# Tuning a minibinder against a Corynebacterium DHH phosphoesterase

The target is a DHH family phosphoesterase from Corynebacterium, or possibly one domain of it. The site spans helices near the N-terminus and mid-chain, neighbouring strands and a glycine-rich loop.

Target sequence: MGADIQQINHNLFDAYSLDDMRLIGQVLAALRTEQSTHKSTRSNANIVIACVHHWMIEGHSRDAVESIADYVRGLYGVDLAVVLKEYSPETWTISLRSDSWDVVAVARKCGGGGHVHAAGMTLHGTEQEIIGSIMAAVAAAAETAKL

The binder is a 79-residue helical miniprotein that meets the site mainly through helices 1 and 3.

Starting design: SSMRRWIIEKIEKRLRYLYRLREVVRDNPEYYRIVETLIEDYESILEELRNNPDVDLPAAYEVKHAIDGKLRELARRLQ

Predicted structure:
Amino acid sequence: MGADIQQINHNLFDAYSLDDMRLIGQVLAALRTEQSTHKSTRSNANIVIACVHHWMIEGHSRDAVESIADYVRGLYGVDLAVVLKEYSPETWTISLRSDSWDVVAVARKCGGGGHVHAAGMTLHGTEQEIIGSIMAAVAAAAETAKL
Amino acid sequence: SSMRRWIIEKIEKRLRYLYRLREVVRDNPEYYRIVETLIEDYESILEELRNNPDVDLPAAYEVKHAIDGKLRELARRLQ
Repeated sequence: MGADIQQINHNLFDAYSLDDMRLIGQVLAALRTEQSTHKSTRSNANIVIACVHHWMIEGHSRDAVESIADYVRGLYGVDLAVVLKEYSPETWTISLRSDSWDVVAVARKCGGGGHVHAAGMTLHGTEQEIIGSIMAAVAAAAETAKL
Repeated sequence: SSMRRWIIEKIEKRLRYLYRLREVVRDNPEYYRIVETLIEDYESILEELRNNPDVDLPAAYEVKHAIDGKLRELARRLQ
């Protein structure tokens, strides 16, 4: 074998370029919030949305774009982090992350899947249209699946 | 699609590391079993990605990401 465990481990996960880090910084600086008003419990849910448009993605690694969900998941006071990634015009790869919610319930209402704390789906439309669809799925999942 | 290929390449990289790690830990039954389980999990989603054209790629990525979390935890324990 020759390689030890430390040699094997140091190649396991990627590093980002300076430009990739600048993209991540730009997306994080533009984070916005939505409130869930569809719960019977007085709209107490905080949802954070990160949006990465196709022109922002150009020239960057998919690894850097996909890493954004890890950064937003750790935000204090956030029930759901939503990352919108427009890899092609009006075609969005969506990441849902939560430490407390069953996000696969939301993703399945949009034709997606995943696991309880990290799920994804594909949606088509303008940014506003896909946000509307996601918020409707959140409301529907909250009524049936106890987010 | 480019996303399908990208996910497959990530899983293949993880499996290459795990196959090598399995040899390194072969005399430790606890770690060997953990490595075998991770291999089985990655191979299962890889088979689906290769053979099922209807797989939802964002969902498959999140399943891979969950397995990556377990691999990261194993790597930390082995340090």

All structures and binding outcomes here come from computation, not experiment. Each variant is built on the best design so far and compared with it, and every change is in the binder.

## 1. E62→R

E62, in helix 3, forms a salt bridge with target R97, hydrogen-bonds to S95 and packs against A118 and A119. If it becomes arginine, binding is likely to be poorer. No reliable pose emerges, plausibly because a longer, positive side chain now faces R97.

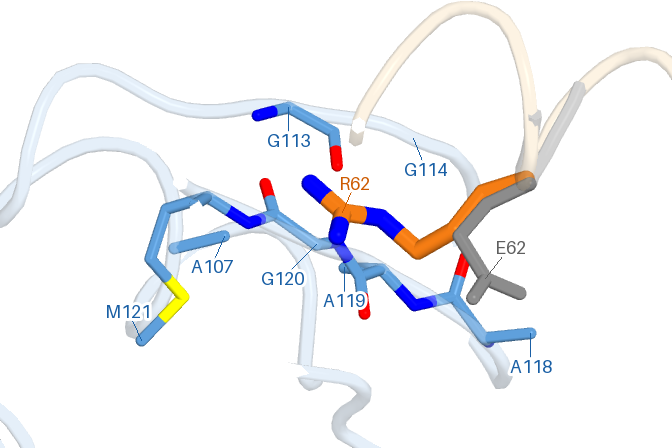
E62→R overlaid on the earlier pose near target G113, G114 and A118–M121, with the old side chain gray, the new one orange and the target blue. Dashes in these pictures mark polar contacts in a single prediction; the text follows the consensus of the predictions, so the two can differ.

## 2. W6→E/A59→F/E62→K

W6, in helix 1, rests on target R62, D63 and E66. In helix 3, A59 touches target G113 and E62 pairs with R97. Against the best design so far, this variant ranks lower for predicted binding, and its placement is uncertain. Charge reversal at 62 is again a suspect, though either other change could contribute.

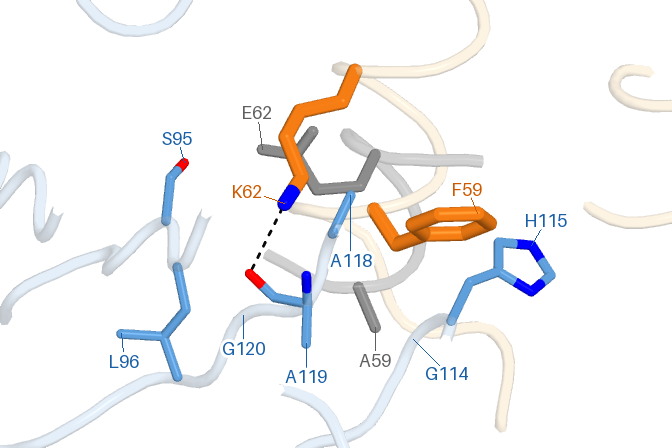
E62→K and A59→F near target S95, G114, H115 and A118–G120.

## 3. P58→A

P58, early in helix 3, sits against target T93, G120 and M121. The alanine variant should bind more tightly, and it is carried forward.

A58 keeps those contacts, while binder D56 now packs on target M121 and hydrogen-bonds to the T122 backbone. Binder Y17 also gains a hydrogen bond to target N9. Removing the proline ring may let the binder settle closer to the strand.

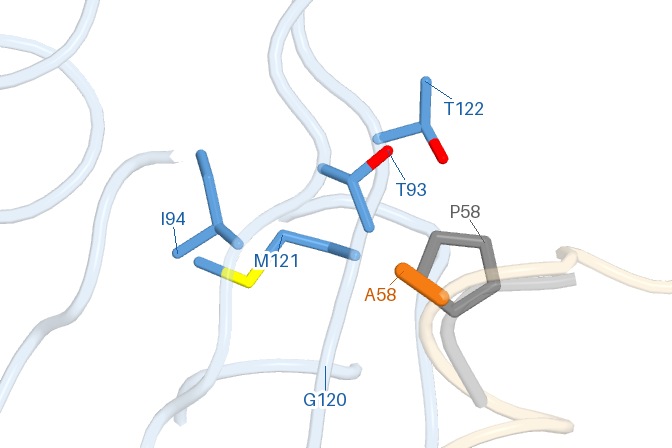
P58→A beside target T93, I94 and G120–T122.

## 4. E62→D

E62 reaches target S95 and R97, despite lying near the target's like-charged E66. If it is shortened to aspartate, binding is likely to be far poorer. The model finds no dependable pose. Since the charge is preserved, glutamate's extra reach probably matters.

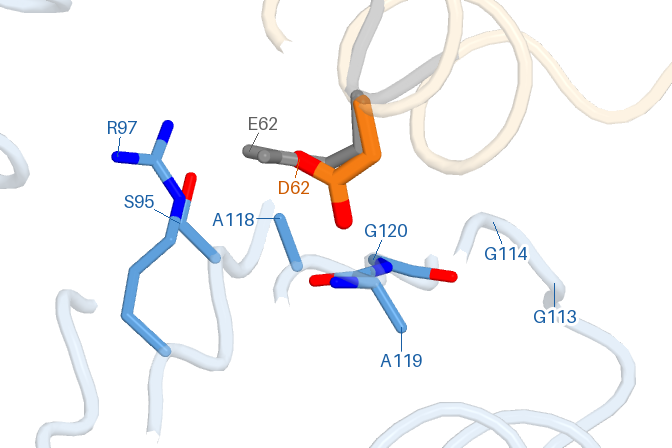
E62→D overlaid on the earlier pose near target S95, R97, A118 and A119.

## 5. K13→R/V25→A/E62→P

In helix 1, K13 hydrogen-bonds to the target's N11 backbone and packs on L12, while V25 has no lasting contact. E62 holds target S95 and R97. Compared with the best design so far, the variant ranks lower for predicted binding.

R13 keeps the backbone bond, and A25 grazes target M1. P62 still packs on target S95, A118 and A119 but loses the hydrogen bond and salt bridge. That loss is a likely cause, though the changes are not separated.

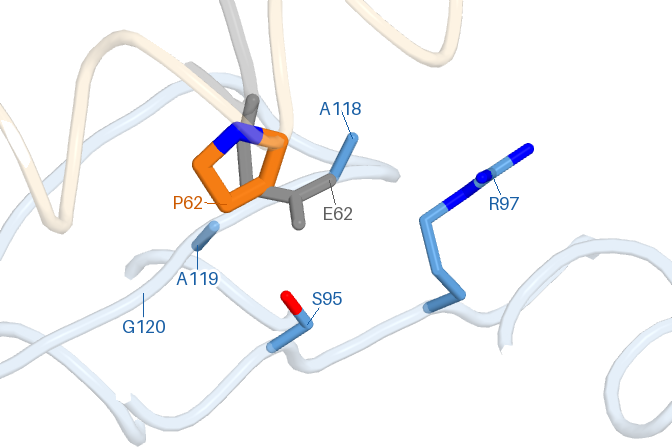
E62→P near target S95, R97 and A118–G120.

## 6. K13→R/E62→R/R72→Q

K13 contacts target N11 and L12, E62 pairs with R97, and R72, in helix 3, lies against F13. This variant should bind much less tightly, and it cannot be placed with confidence. E62→R is unfavorable alone, so it may explain much of the drop.

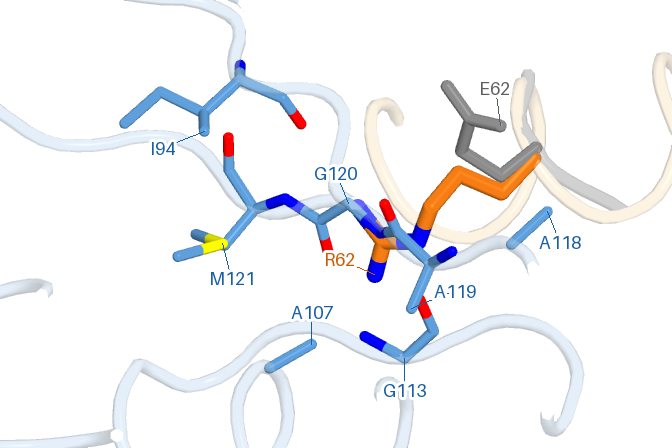
E62→R overlaid on the earlier pose near target I94, G113 and A118–M121.

## 7. W6→Y/A59→Q/V63→Q

W6 covers target R62, D63 and E66, while A59 and V63 line the glycine-rich loop at G112–G114. If all three change, binding is likely to be far poorer, with no convincing pose. Glutamines may be too long to fit against the loop backbone, but replacing the tryptophan could also count.

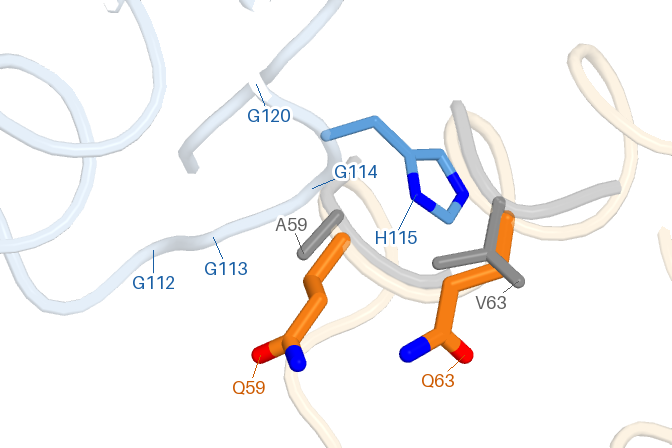
A59→Q and V63→Q beside target G112–H115.

## 8. D56→Q/A59→N/R72→W

D56, in the loop before helix 3, packs on target M121 and hydrogen-bonds to T122. A59 touches target G112 and G113, and R72 touches F13. Set against the best design so far, this variant ranks far lower for predicted binding. Its pose is unresolved, so disrupted T122 bonds and crowding at the glycines are only candidate explanations.

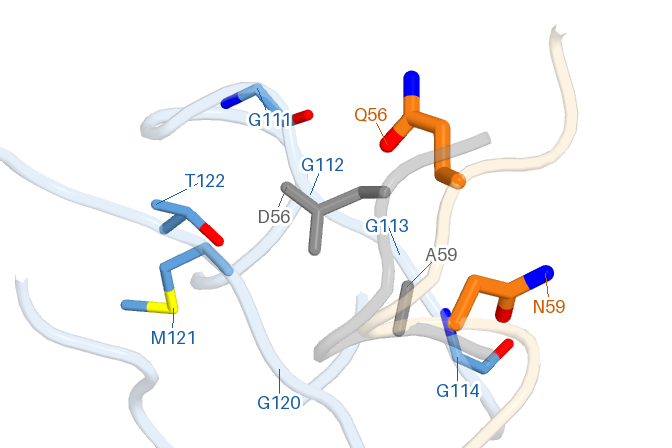
D56→Q and A59→N near target G111–G114, M121 and T122.

## 9. H65→R

H65, in helix 3, hydrogen-bonds to target D70 and packs on R97. The arginine variant should bind less tightly.

R65 forms a salt bridge with D70 but brings positive charge close to R97, and repulsion may outweigh the gain. Binder S2 also loses its bond to target R62, and binder V63 its contact with target G114.

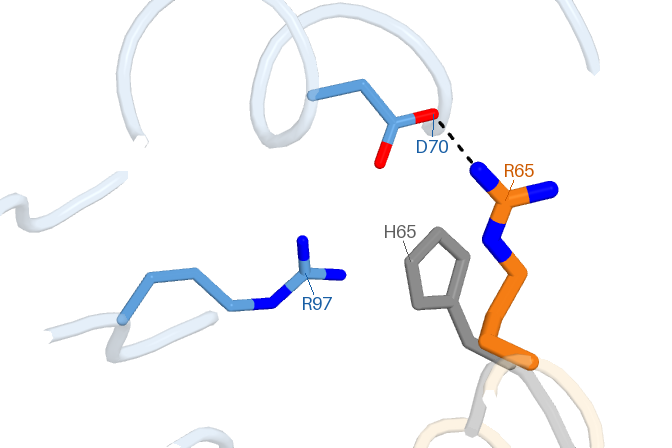
H65→R with target D70 and R97.

## 10. A58→S

A58 packs on target T93, G120 and M121. If it becomes serine, binding is likely to be poorer.

S58 hydrogen-bonds to target T122 and the M121 backbone but loses T93. The new bonds may not repay the cost of stripping water from a hydroxyl in this snug spot.

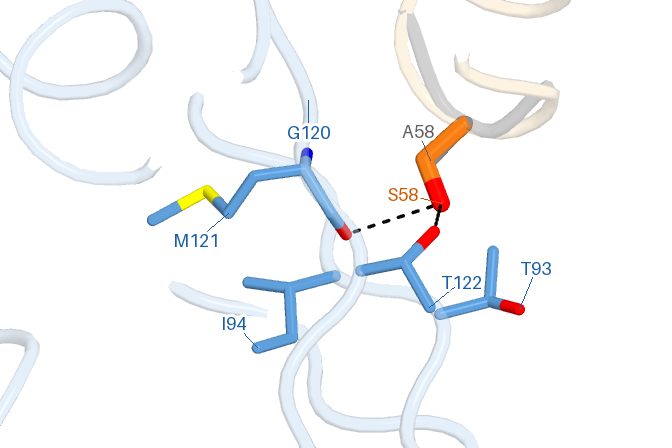
A58→S beside target T93 and G120–T122.

## 11. H65→Y

H65 again starts out against target D70 and R97. Next to the best design so far, the tyrosine variant ranks higher for predicted binding and is kept.

Y65 hydrogen-bonds to both residues, packs against them and reaches target A118. A neutral ring whose hydroxyl can donate and accept hydrogen bonds seems to suit this oppositely charged pair.

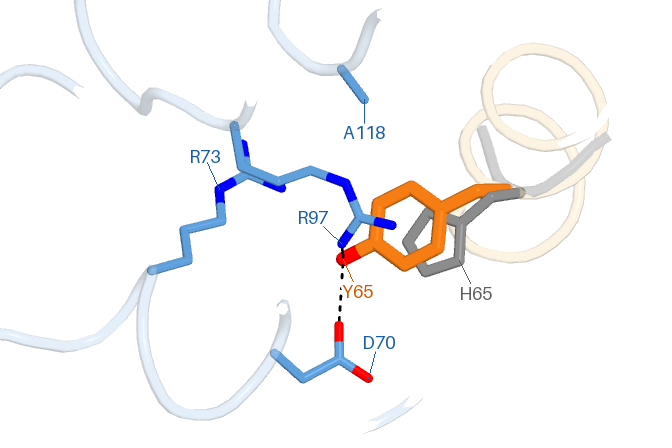
H65→Y with target D70, R73, R97 and A118.

## 12. M3→Y/N28→Y/A66→V

M3, in helix 1, packs on target R62, loop residue N28 has no stable contact, and A66, in helix 3, touches target H115. This variant should bind more tightly, so all three changes are carried forward.

Y3 spreads across target R62, E66, Y87 and T93 and hydrogen-bonds to E66. V66 stays on H115, Y28 makes no steady contact, and binder D56 picks up target G112. Y3's broader footprint is the most visible explanation, but no variant isolates it.

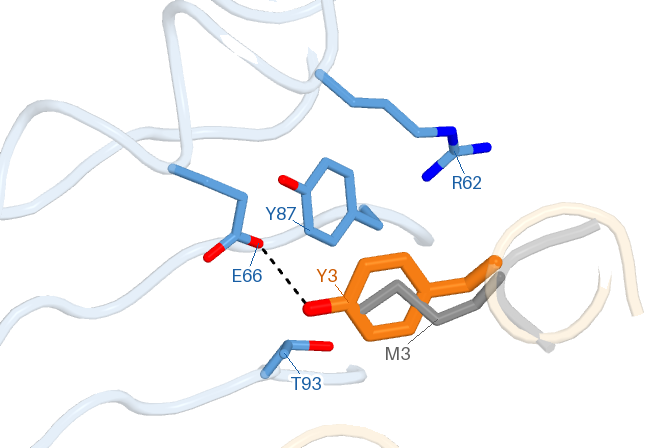
M3→Y with target R62, E66, Y87 and T93.

## 13. K10→L/R14→Q/L57→K

In helix 1, K10 forms salt bridges with target D14 and D63, and R14 packs on L12 and hydrogen-bonds to its backbone. L57, in helix 3, only brushes target T122. If these changes are made, binding is likely to be comparable, so they are not kept.

L10 loses the salt bridges, Q14 merely skims target N11 and L12, and K57 still brushes T122. The lost polar contacts may be worth little, perhaps because water competes for them.

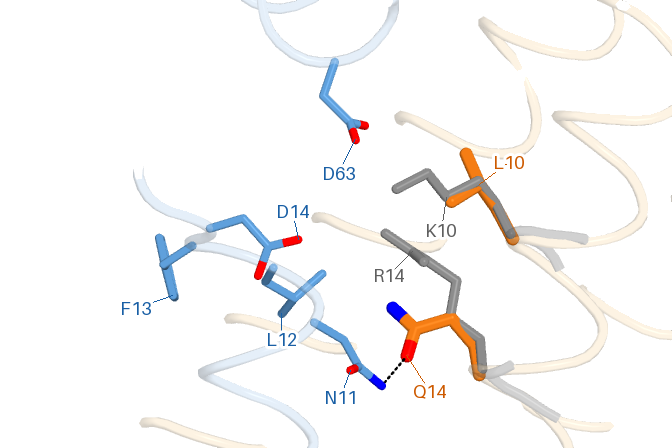
R14→Q and K10→L near target N11–D14 and D63.

## 14. K13→S

K13 packs on target N11 and L12 and bonds to the N11 backbone. Measured against the best design so far, the serine variant ranks about equally in the prediction, and lysine stays. S13 has no persistent target contact, suggesting this position contributes little.

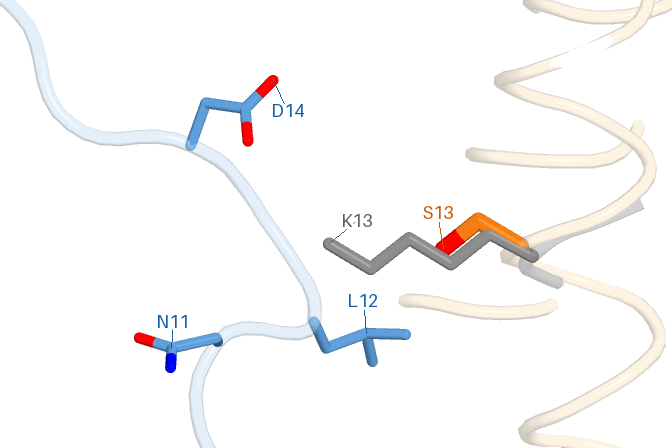
K13→S near target N11, L12 and D14.

## 15. R72→K

R72 lies against target F13. The lysine variant should bind about as well, and arginine stays. K72 keeps the contact, probably because either long, positive side chain can lie along the aromatic ring.

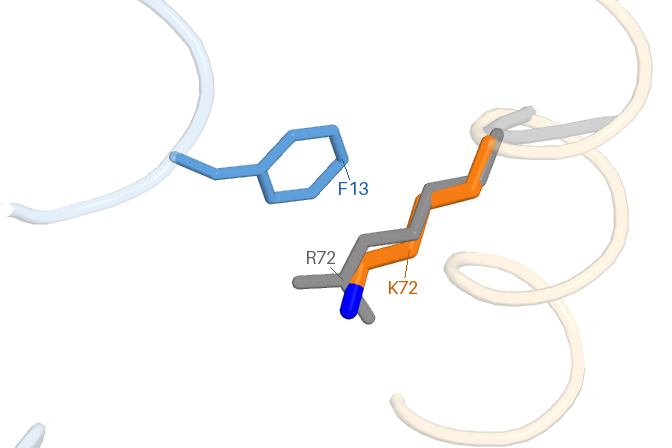
R72→K beside target F13.

## 16. W6→Q

W6 spans target R62, D63 and E66. If it becomes glutamine, binding is likely to be poorer. Q6 touches only R62, suggesting that the broad indole ring provides packing a slimmer side chain cannot.

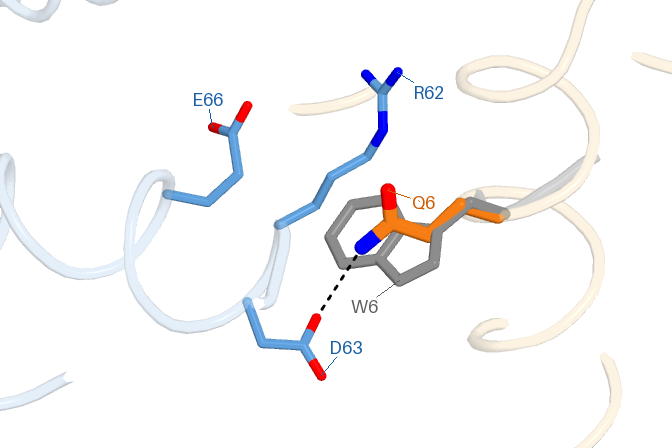
W6→Q with target R62, D63 and E66.

## The resulting design

The best overall is variant 12, which carries M3→Y/N28→Y/P58→A/H65→Y/A66→V. It is predicted to bind far better than the starting design, with a confidently modelled interface.

Final design: SSYRRWIIEKIEKRLRYLYRLREVVRDYPEYYRIVETLIEDYESILEELRNNPDVDLAAAYEVKYVIDGKLRELARRLQ

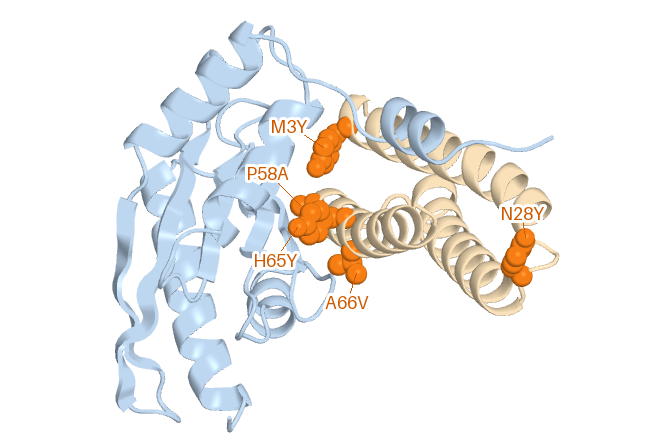
The final complex, with the target pale blue, the binder pale orange and side chains that differ from the start as orange spheres.

## What this target wants

On binder helix 3, the predictions favor glutamate at 62 to reach target S95 and R97, tyrosine at 65 to bridge target D70 and R97, and a small nonpolar alanine at 58 against the strands. On helix 1, they favor tryptophan at 6 over target R62, D63 and E66. Tyrosine at 3, D56 beside target T122, and compact residues at 59 and 63 also look suitable, although these positions change only in combinations.

The predictions disfavor positive charge at binder 62 or 65, a shorter acid at 62, serine or proline at 58, and glutamine at 6. Binder positions 10, 13, 14 and 57 appear tolerant of the changes tried, and 72 accepts lysine. New polar contacts do not guarantee a predicted gain here: the favored side chains match the site's shape as well as its neighbouring charges.